Interviewer: The target is an ASCH domain-containing protein, and the binder is a nanobody.

Target sequence: MVFLFKDFHMAPILRGEKTQTRRLHKHPRRVGSIHQCRTTLFGQPFARIRIKRVWQERLCDISVEDALAEGGYTPEEYIRGMLEMHEKRGLQRTDLVWCYEFEVV

Starting nanobody: QVQLVESGGGLVQAGGSLRLSCAASRSILSFRNIGWYRQAPGKQRELVADISSGGRTVYADSVKGRFTIARDNAKNTAYLQMNSLKPEDTAVYYCNAQLRGSFNDSLWGQGTQVTVSS

The two are predicted to dock like this:
Amino acid sequence: MVFLFKDFHMAPILRGEKTQTRRLHKHPRRVGSIHQCRTTLFGQPFARIRIKRVWQERLCDISVEDALAEGGYTPEEYIRGMLEMHEKRGLQRTDLVWCYEFEVV
Amino acid sequence: QVQLVESGGGLVQAGGSLRLSCAASRSILSFRNIGWYRQAPGKQRELVADISSGGRTVYADSVKGRFTIARDNAKNTAYLQMNSLKPEDTAVYYCNAQLRGSFNDSLWGQGTQVTVSS
Repeated sequence: MVFLFKDFHMAPILRGEKTQTRRLHKHPRRVGSIHQCRTTLFGQPFARIRIKRVWQERLCDISVEDALAEGGYTPEEYIRGMLEMHEKRGLQRTDLVWCYEFEVV
Repeated sequence: QVQLVESGGGLVQAGGSLRLSCAASRSILSFRNIGWYRQAPGKQRELVADISSGGRTVYADSVKGRFTIARDNAKNTAYLQMNSLKPEDTAVYYCNAQLRGSFNDSLWGQGTQVTVSS
């Protein structure tokens, strides 16, 4: 199983500063599962992560602390970015997203 | 508008050194992070080194102990000091930065070629 990240998220993940990600999965990944992290679908992984916690929340409910854990964002900065990234899917601020807390292994 | 310009690439023999520069057209303090990536022909682009706005660094395992990233805020420039160069370090080196307030976008330089001969 693979998580795709943007290039500029590699370093924060490897430094242990980015420890969360939010995804529009239909079916969540399981606590304790280990996944490759890649920047391209078929490329070499840059890291492996273990999922520590899984939950759902509305996109708009992201806390200050959690937005920092996403890569050093404010909540509004993060929400805006997610809406822009998923515009064609019709993501709304009130939609539920799967949230993962993870650690590099 | 913000631009990144790399310089300092070239041809060098194995064991030699090069210093790459990434000059930003505005204050480097406006970046969340700035880093160096490299891509050899037929290979994917890989992270080499990155420095956060707070000065925390990370290096690829293949370059630890040989490469050092630094920033000079007064000159709005990030540097990659590359020592003990190996033929495997041959690649186009790119700098990349994420602006504060920009979630989905980063800025890439045009790249600078580094060629290490045996």

Where do they meet?

Designer: Mainly on two helical stretches of the target, one around Asp7 to Arg15 and the other around Glu77 to Met85, with the loop residue Tyr73 nearby. Numbering runs sequentially along each chain, without an antibody scheme. All structures and binding changes here are computed predictions, unconfirmed by measurement.

Interviewer: Should the D50T variant be considered a downgrade from the starting design?

Designer: Yes, a large predicted downgrade. Asp50, in the binder's CDR2, rests against the target's Ala11 and forms a salt bridge with its Arg15. Threonine is neutral, so losing that charge pair is a likely cause, but the variant cannot be placed reliably on the target.

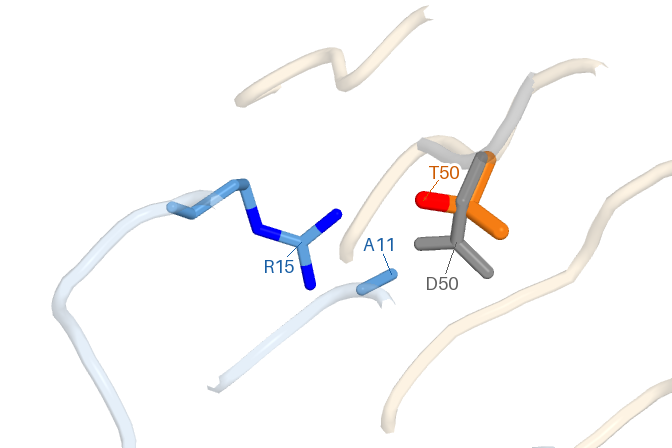
D50T is laid onto the earlier design's pose, with the old side chain gray, the new one orange, and target Ala11 and Arg15 blue. These views use one predicted model apiece and draw its polar contacts as dashes; the text goes by what most predictions agree on, which may be fewer bonds.

Interviewer: Does N96T make the nanobody bind better?

Designer: No, it is predicted to bind worse. Asn96 in CDR3 only grazes target Phe8, and threonine makes no lasting contact. Elsewhere, binder Gln98 loses its hydrogen bond to target Tyr73, while binder Ser106 and Trp108 come away from target Phe8 and Asp7, respectively. The asparagine may help position its neighbours.

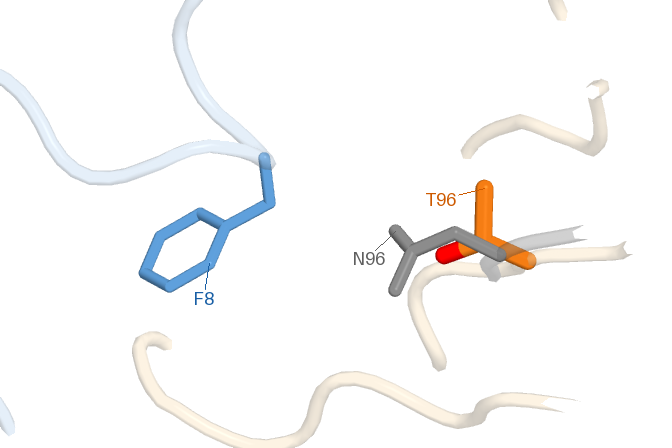
N96T is shown beside target Phe8.

Interviewer: Does V58L cost us anything?

Designer: No, it gains predicted binding and is carried forward. Valine at this CDR2 position lies against target Ala11 and Arg15. Leucine keeps those contacts and also reaches target Leu14, so the longer side chain probably covers more of the helix's nonpolar surface.

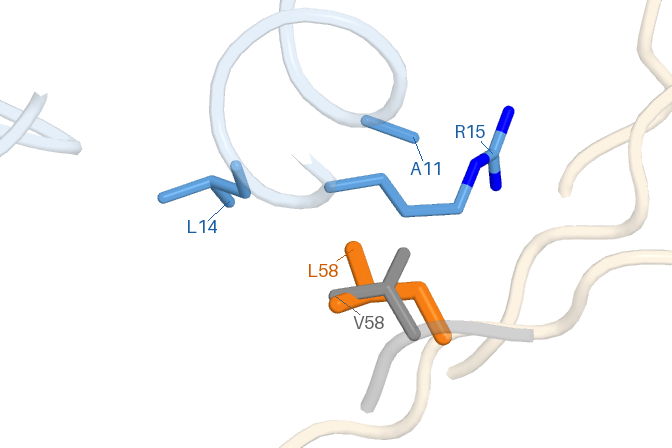
V58L is shown with target Ala11, Leu14 and Arg15.

Interviewer: True or false: adding F103I makes a weaker binder.

Designer: False, it is predicted to be stronger, and the edit stays. Phe103 in CDR3 contacts target His9, Tyr73, Tyr78, Gly81 and Met85. Isoleucine keeps only the tyrosines and the glycine. A compact, branched hydrophobe may fit this patch more comfortably, though the contacts alone don't explain the gain.

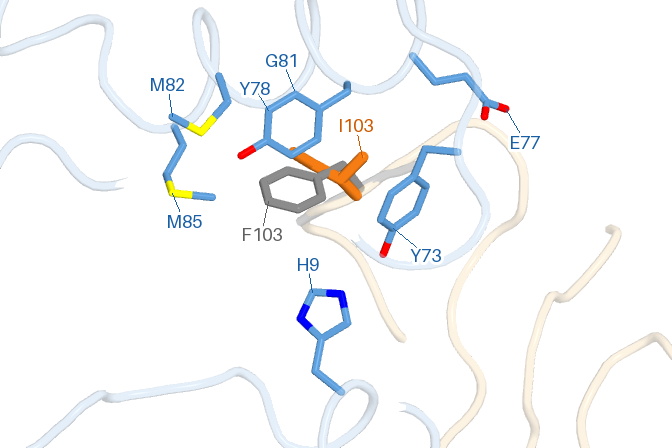
F103I is shown among target residues including His9, Tyr73, Tyr78, Gly81 and Met85.

Interviewer: Does N33L/S52D/G101T retain, exceed or fall short of the binding of the best design so far?

Designer: It falls far short in the prediction, with no dependable bound arrangement. Beforehand, binder Asn33 in CDR1 hydrogen-bonds to the backbone of target Phe8, Ser52 in CDR2 brushes target Arg15, and the backbone of Gly101 in CDR3 bonds to target Arg80. Leucine cannot make the asparagine's bond, and threonine restricts a backbone more than glycine does, but no edit can be blamed individually.

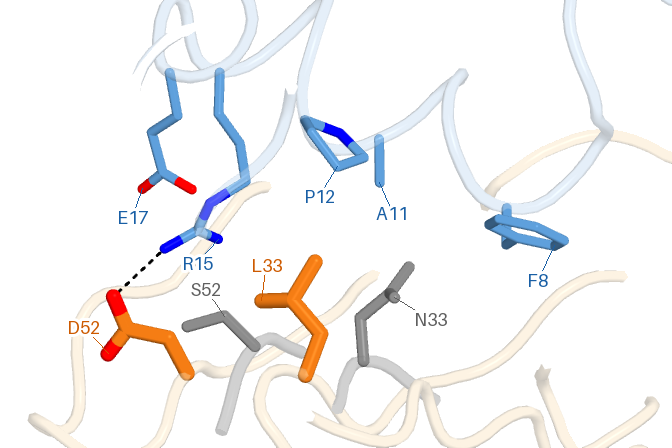
N33L and S52D are shown with target Phe8, Ala11, Pro12, Arg15 and Glu17.

Interviewer: After L58V/G101E/D105F, does the nanobody bind more or less avidly?

Designer: Less avidly, the prediction suggests. Binder Val58 no longer reaches target Leu14. In CDR3, Glu101 loses the glycine's backbone bond to target Arg80, and position 105 just skims target Phe8 with either side chain. Undoing the helpful leucine plausibly contributes, although the other edits may too.

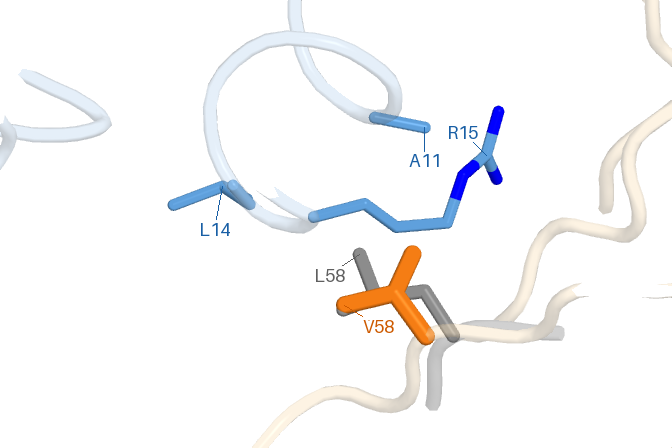
L58V is shown with target Ala11, Leu14 and Arg15.

Interviewer: Is N104Q a downgrade from the best design so far?

Designer: No, it is predicted to be essentially a lateral move, and is not kept. Asn104 in CDR3 hydrogen-bonds to the backbone of target Gly81 and leans on target Met85. Glutamine keeps only the methionine contact, which binder Ile103 now shares. The hydrogen bond appears dispensable, or the added packing offsets its loss.

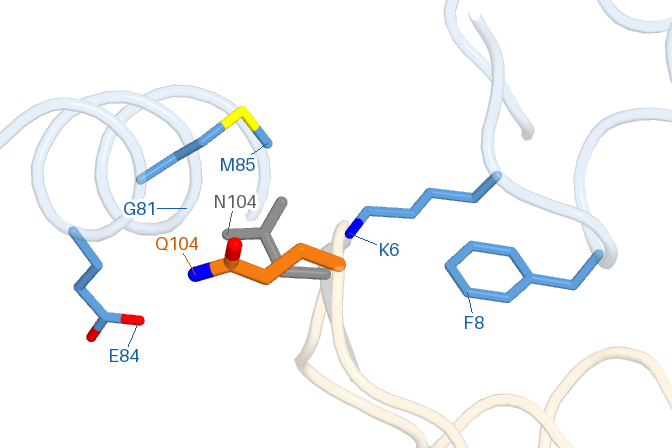
N104Q is shown with target Lys6, Phe8, Gly81, Glu84 and Met85.

Interviewer: Does R32N/Q98H/N104S improve binding?

Designer: Yes, predicted binding goes up, and all three edits are carried forward. In CDR3, His98 preserves the glutamine's contact with target Phe8 and hydrogen bond to target Tyr73, and its ring also lies against that tyrosine. Ser104 gives up the bond to target Gly81 and touches the target only lightly.

In CDR1, Asn32 barely reaches target Tyr73, surrendering the arginine's packing there, its salt bridge to target Glu77 and its bond to the backbone of target Gly72. Meanwhile, binder Asn33 gains contact with target Pro12, and binder Ile103 with target Met85. Better packing may outweigh the lost polar contacts, but the credit belongs to the set.

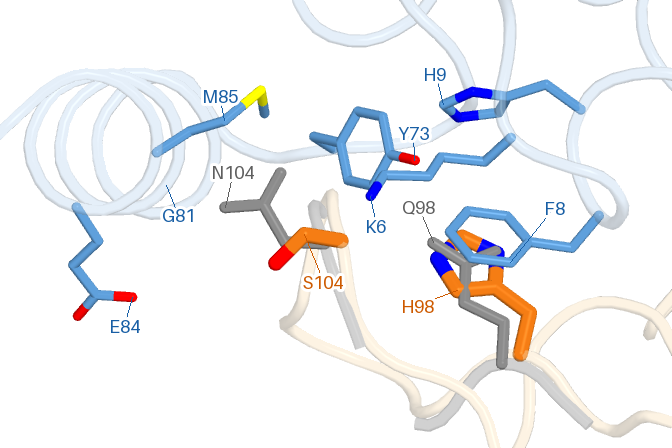
Q98H and N104S are shown with target residues including Phe8, Tyr73, Gly81 and Met85.

Interviewer: Is there a cost to R56H?

Designer: No, modelled binding holds, though the edit is not adopted. Arg56 in CDR2 lies against target Glu17 and forms a salt bridge with it. With histidine, there is instead a hydrogen bond from the binder's backbone to target Arg15. The salt bridge seems replaceable.

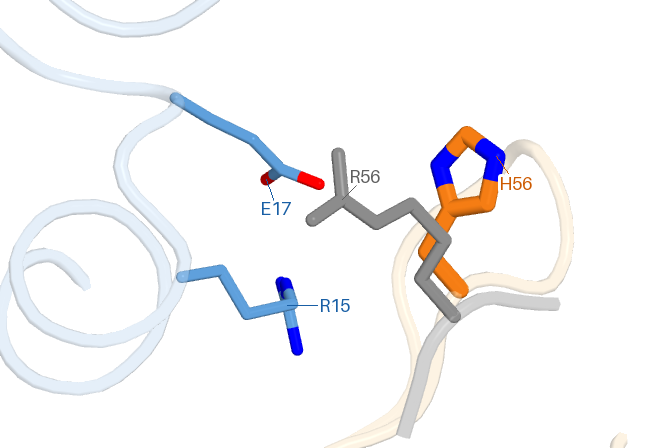
R56H is shown with target Arg15 and Glu17.

Interviewer: True or false: S106V weakens the binder.

Designer: True, it is predicted to become much weaker. Serine and valine at this CDR3 position both sit against target Phe8, so the contacts don't explain the drop. Valine's branching might crowd the site, or the loop might need serine's hydroxyl.

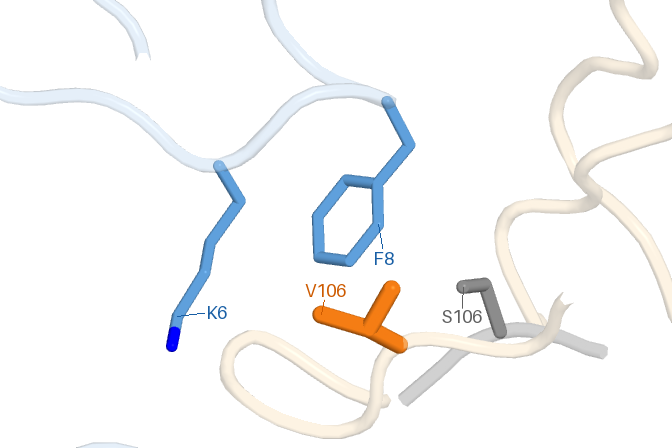
S106V is shown with target Lys6 and Phe8.

Interviewer: Does R56K match, beat or trail the best design so far?

Designer: It roughly matches it in predicted binding, so arginine stays. Lysine preserves the positive charge but loses the salt bridge, only grazing target Arg15 and Glu17. Together with the histidine variant, this suggests that the bridge contributes little, as is common for charge pairs exposed to water.

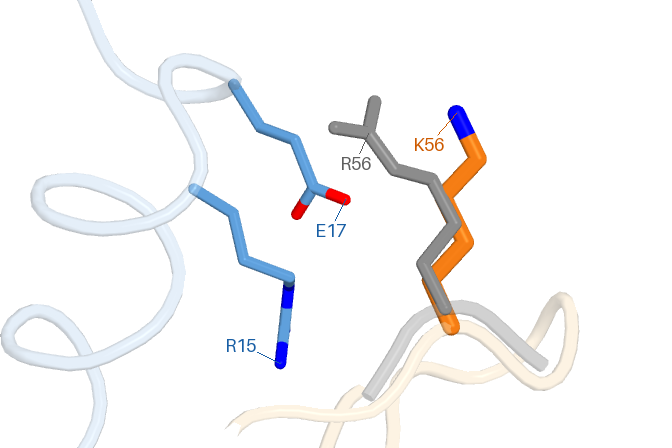
R56K is shown with target Arg15 and Glu17.

Interviewer: After D50E, is binding tighter or looser?

Designer: Looser, according to the prediction. Glutamate still touches target Ala11 and pairs with target Arg15. However, binder Asn33 leaves target Pro12, and binder His98 loses its bond to target Tyr73. Accommodating the longer acid may shift the nanobody. With the threonine variant in mind, both charge and length appear to matter here.

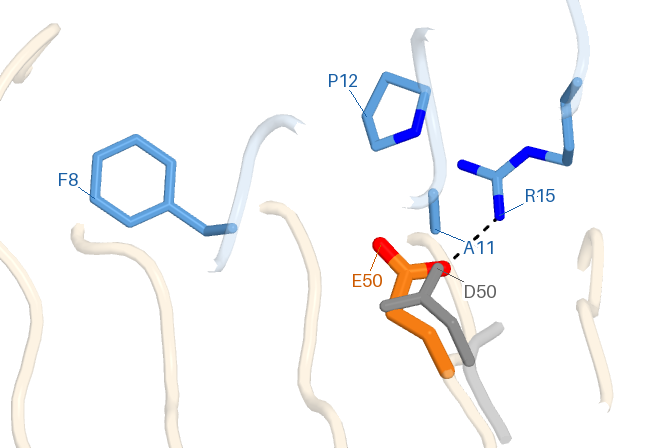
D50E is shown with target Phe8, Ala11, Pro12 and Arg15.

Interviewer: Should we count S52P as a downgrade?

Designer: Yes, a predicted downgrade. Binder Ser52 barely meets target Arg15 and Glu17, whereas proline settles against that arginine. But packing is lost between binder Asn33 and target Pro12, and between binder Arg56 and target Glu17. Proline's rigid ring may reshape CDR2 at a cost its new contact cannot repay.

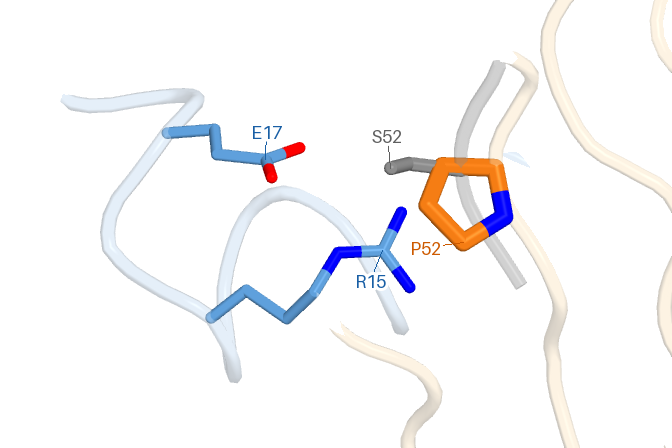
S52P is shown with target Arg15 and Glu17.

Interviewer: Does I103N help it bind?

Designer: No, it is expected to bind worse. Binder Ile103 by now nestles among target Tyr73, Tyr78, Gly81, Met82 and Met85. Asparagine adds a hydrogen bond to the backbone of that Tyr78 but loses the methionines, and binder Asp105 ends up near the similarly charged target Glu84. A polar amide probably suits this greasy patch poorly.

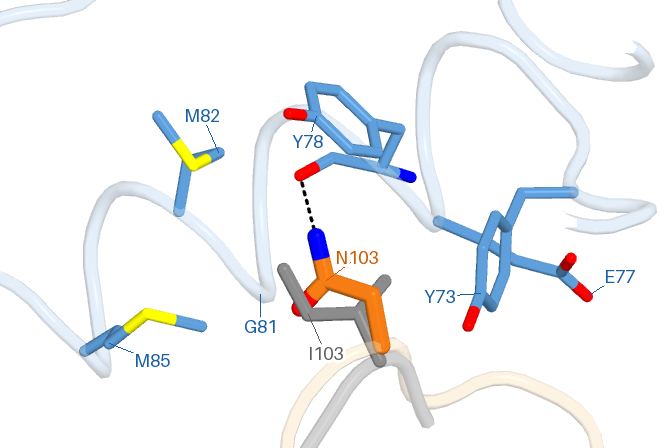
I103N is shown with target Tyr73, Glu77, Tyr78, Gly81, Met82 and Met85.

Interviewer: Do we lose anything with L58V/I103F/S104D?

Designer: Yes, a great deal of predicted binding. Binder Val58 loses target Leu14, while binder Phe103 covers the same residues as isoleucine and adds a backbone bond to target Tyr73. Binder Asp104 presses on target Phe8, which serine only brushed, and binder His98 loses its hydrogen bond. Reversing two helpful edits and placing a charge against a nonpolar ring could each hurt, but their shares are unknown.

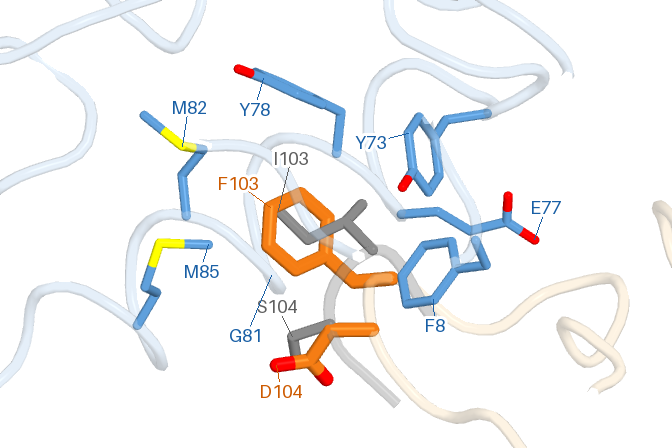
I103F and S104D are shown with target residues including Phe8, Tyr73, Tyr78, Met82 and Met85.

Interviewer: True or false: H98I gives a weaker binder.

Designer: True, far weaker in the prediction. Isoleucine keeps contact with target Phe8 but loses both the packing and the hydrogen bond at target Tyr73. Binder Asn33 also loses its hold on the target's Phe8 backbone and Pro12. A new backbone bond from binder Ser102 to target Tyr73 does not rescue it. Hydrophobicity alone seems insufficient where polar glutamine and histidine both serve.

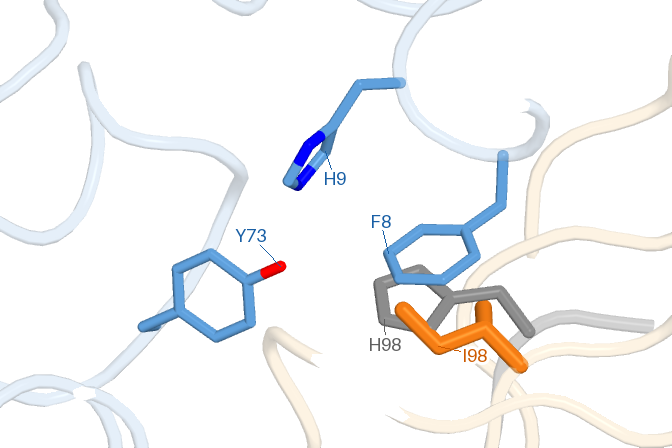
H98I is shown with target Phe8, His9 and Tyr73.

Interviewer: Does N33R retain, exceed or fall short of the binding of the best design so far?

Designer: Its computed binding falls far short. Arginine lies against target Phe8 and Pro12 but lacks the asparagine's hydrogen bond to the Phe8 backbone, and binder Leu47 parts from target Met10. This spot probably needs a short polar side chain that meets the backbone without pushing the surfaces apart.

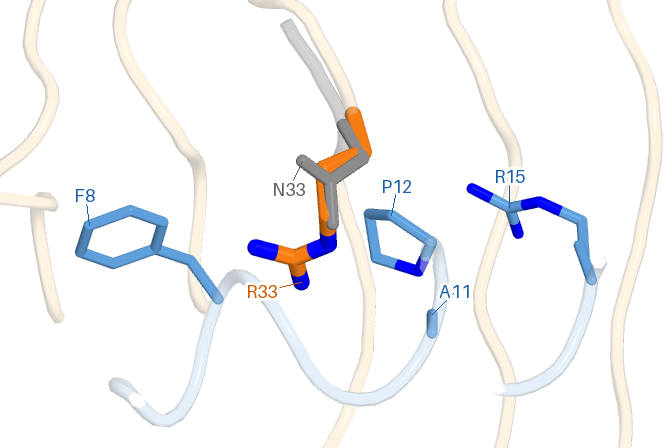
N33R is shown with target Phe8, Ala11, Pro12 and Arg15.

Interviewer: With S102T, does it bind more or less avidly?

Designer: Apparently neither, as predicted binding looks unchanged, and serine stays. Either residue at this CDR3 position only skims target Tyr73. Binder His98 loses its hydrogen bond to that tyrosine without evident penalty, which suggests that this bond alone does not account for the histidine's value.

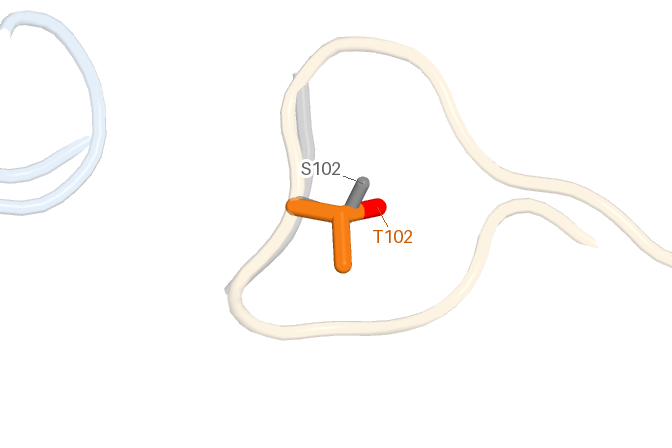
S102T is shown, with no target residue close enough to be drawn.

Interviewer: Would S102L be a step down?

Designer: Yes, a predicted step down. Like serine, leucine hardly reaches target Tyr73, and elsewhere binder Arg56 stops resting on target Glu17. That explains little, given how tolerant binder position 56 is. Perhaps the loop accepts small hydroxyl side chains more readily than a larger hydrophobe with nothing to bury against.

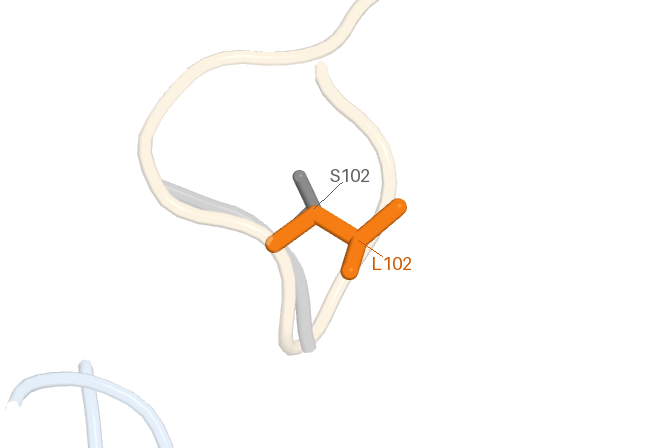
S102L is shown, with no target residue near enough to appear.

Interviewer: Which design comes out best overall?

Designer: The one carrying R32N/V58L/Q98H/F103I/N104S. It is predicted to bind far better than the starting nanobody, and its interface is modelled with confidence.

Its sequence: QVQLVESGGGLVQAGGSLRLSCAASRSILSFNNIGWYRQAPGKQRELVADISSGGRTLYADSVKGRFTIARDNAKNTAYLQMNSLKPEDTAVYYCNAHLRGSISDSLWGQGTQVTVSS

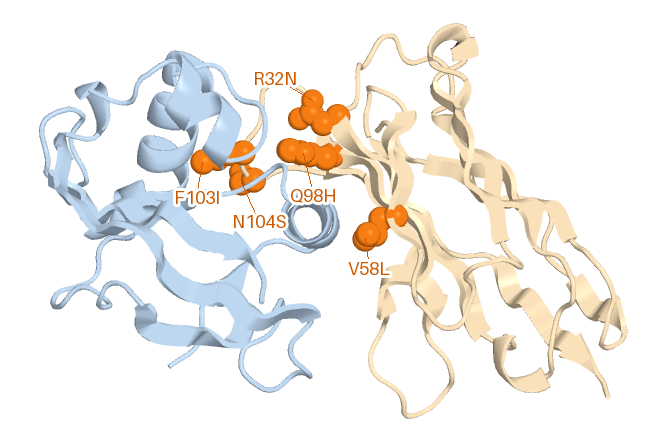
The whole final complex is shown with the target pale blue, the binder pale orange, and the side chains that differ from the start as orange spheres.

Interviewer: What does this target want from a binder?

Designer: The predictions favor well-fitted hydrophobes at two binder positions: leucine at 58, reaching target Leu14, and isoleucine at 103, among the target's tyrosines and methionines. They also favor precisely sized polar residues. Binder Asp50 pairs with target Arg15, binder Asn33 bonds to the backbone of target Phe8, and binder His98 spans target Phe8 and Tyr73. Serine is preferred over valine at binder position 106, and asparagine over threonine at 96.

The binder's framework completes the modelled interface, with Tyr37, Arg45 and Trp108 around target Asp7, Leu47 on target Met10 and Ala11, and Gln44 on the target's Gly43 and Gln44, though no edit tests these.

Binder position 56 tolerates histidine or lysine, and 102 tolerates threonine. The predictions disfavor neutralizing or lengthening the acid at 50, arginine at 33, proline at 52, isoleucine at 98, leucine at 102 and a polar amide at 103. Above all, they favor side chains that fit their own spot while leaving the rest of the interface seated.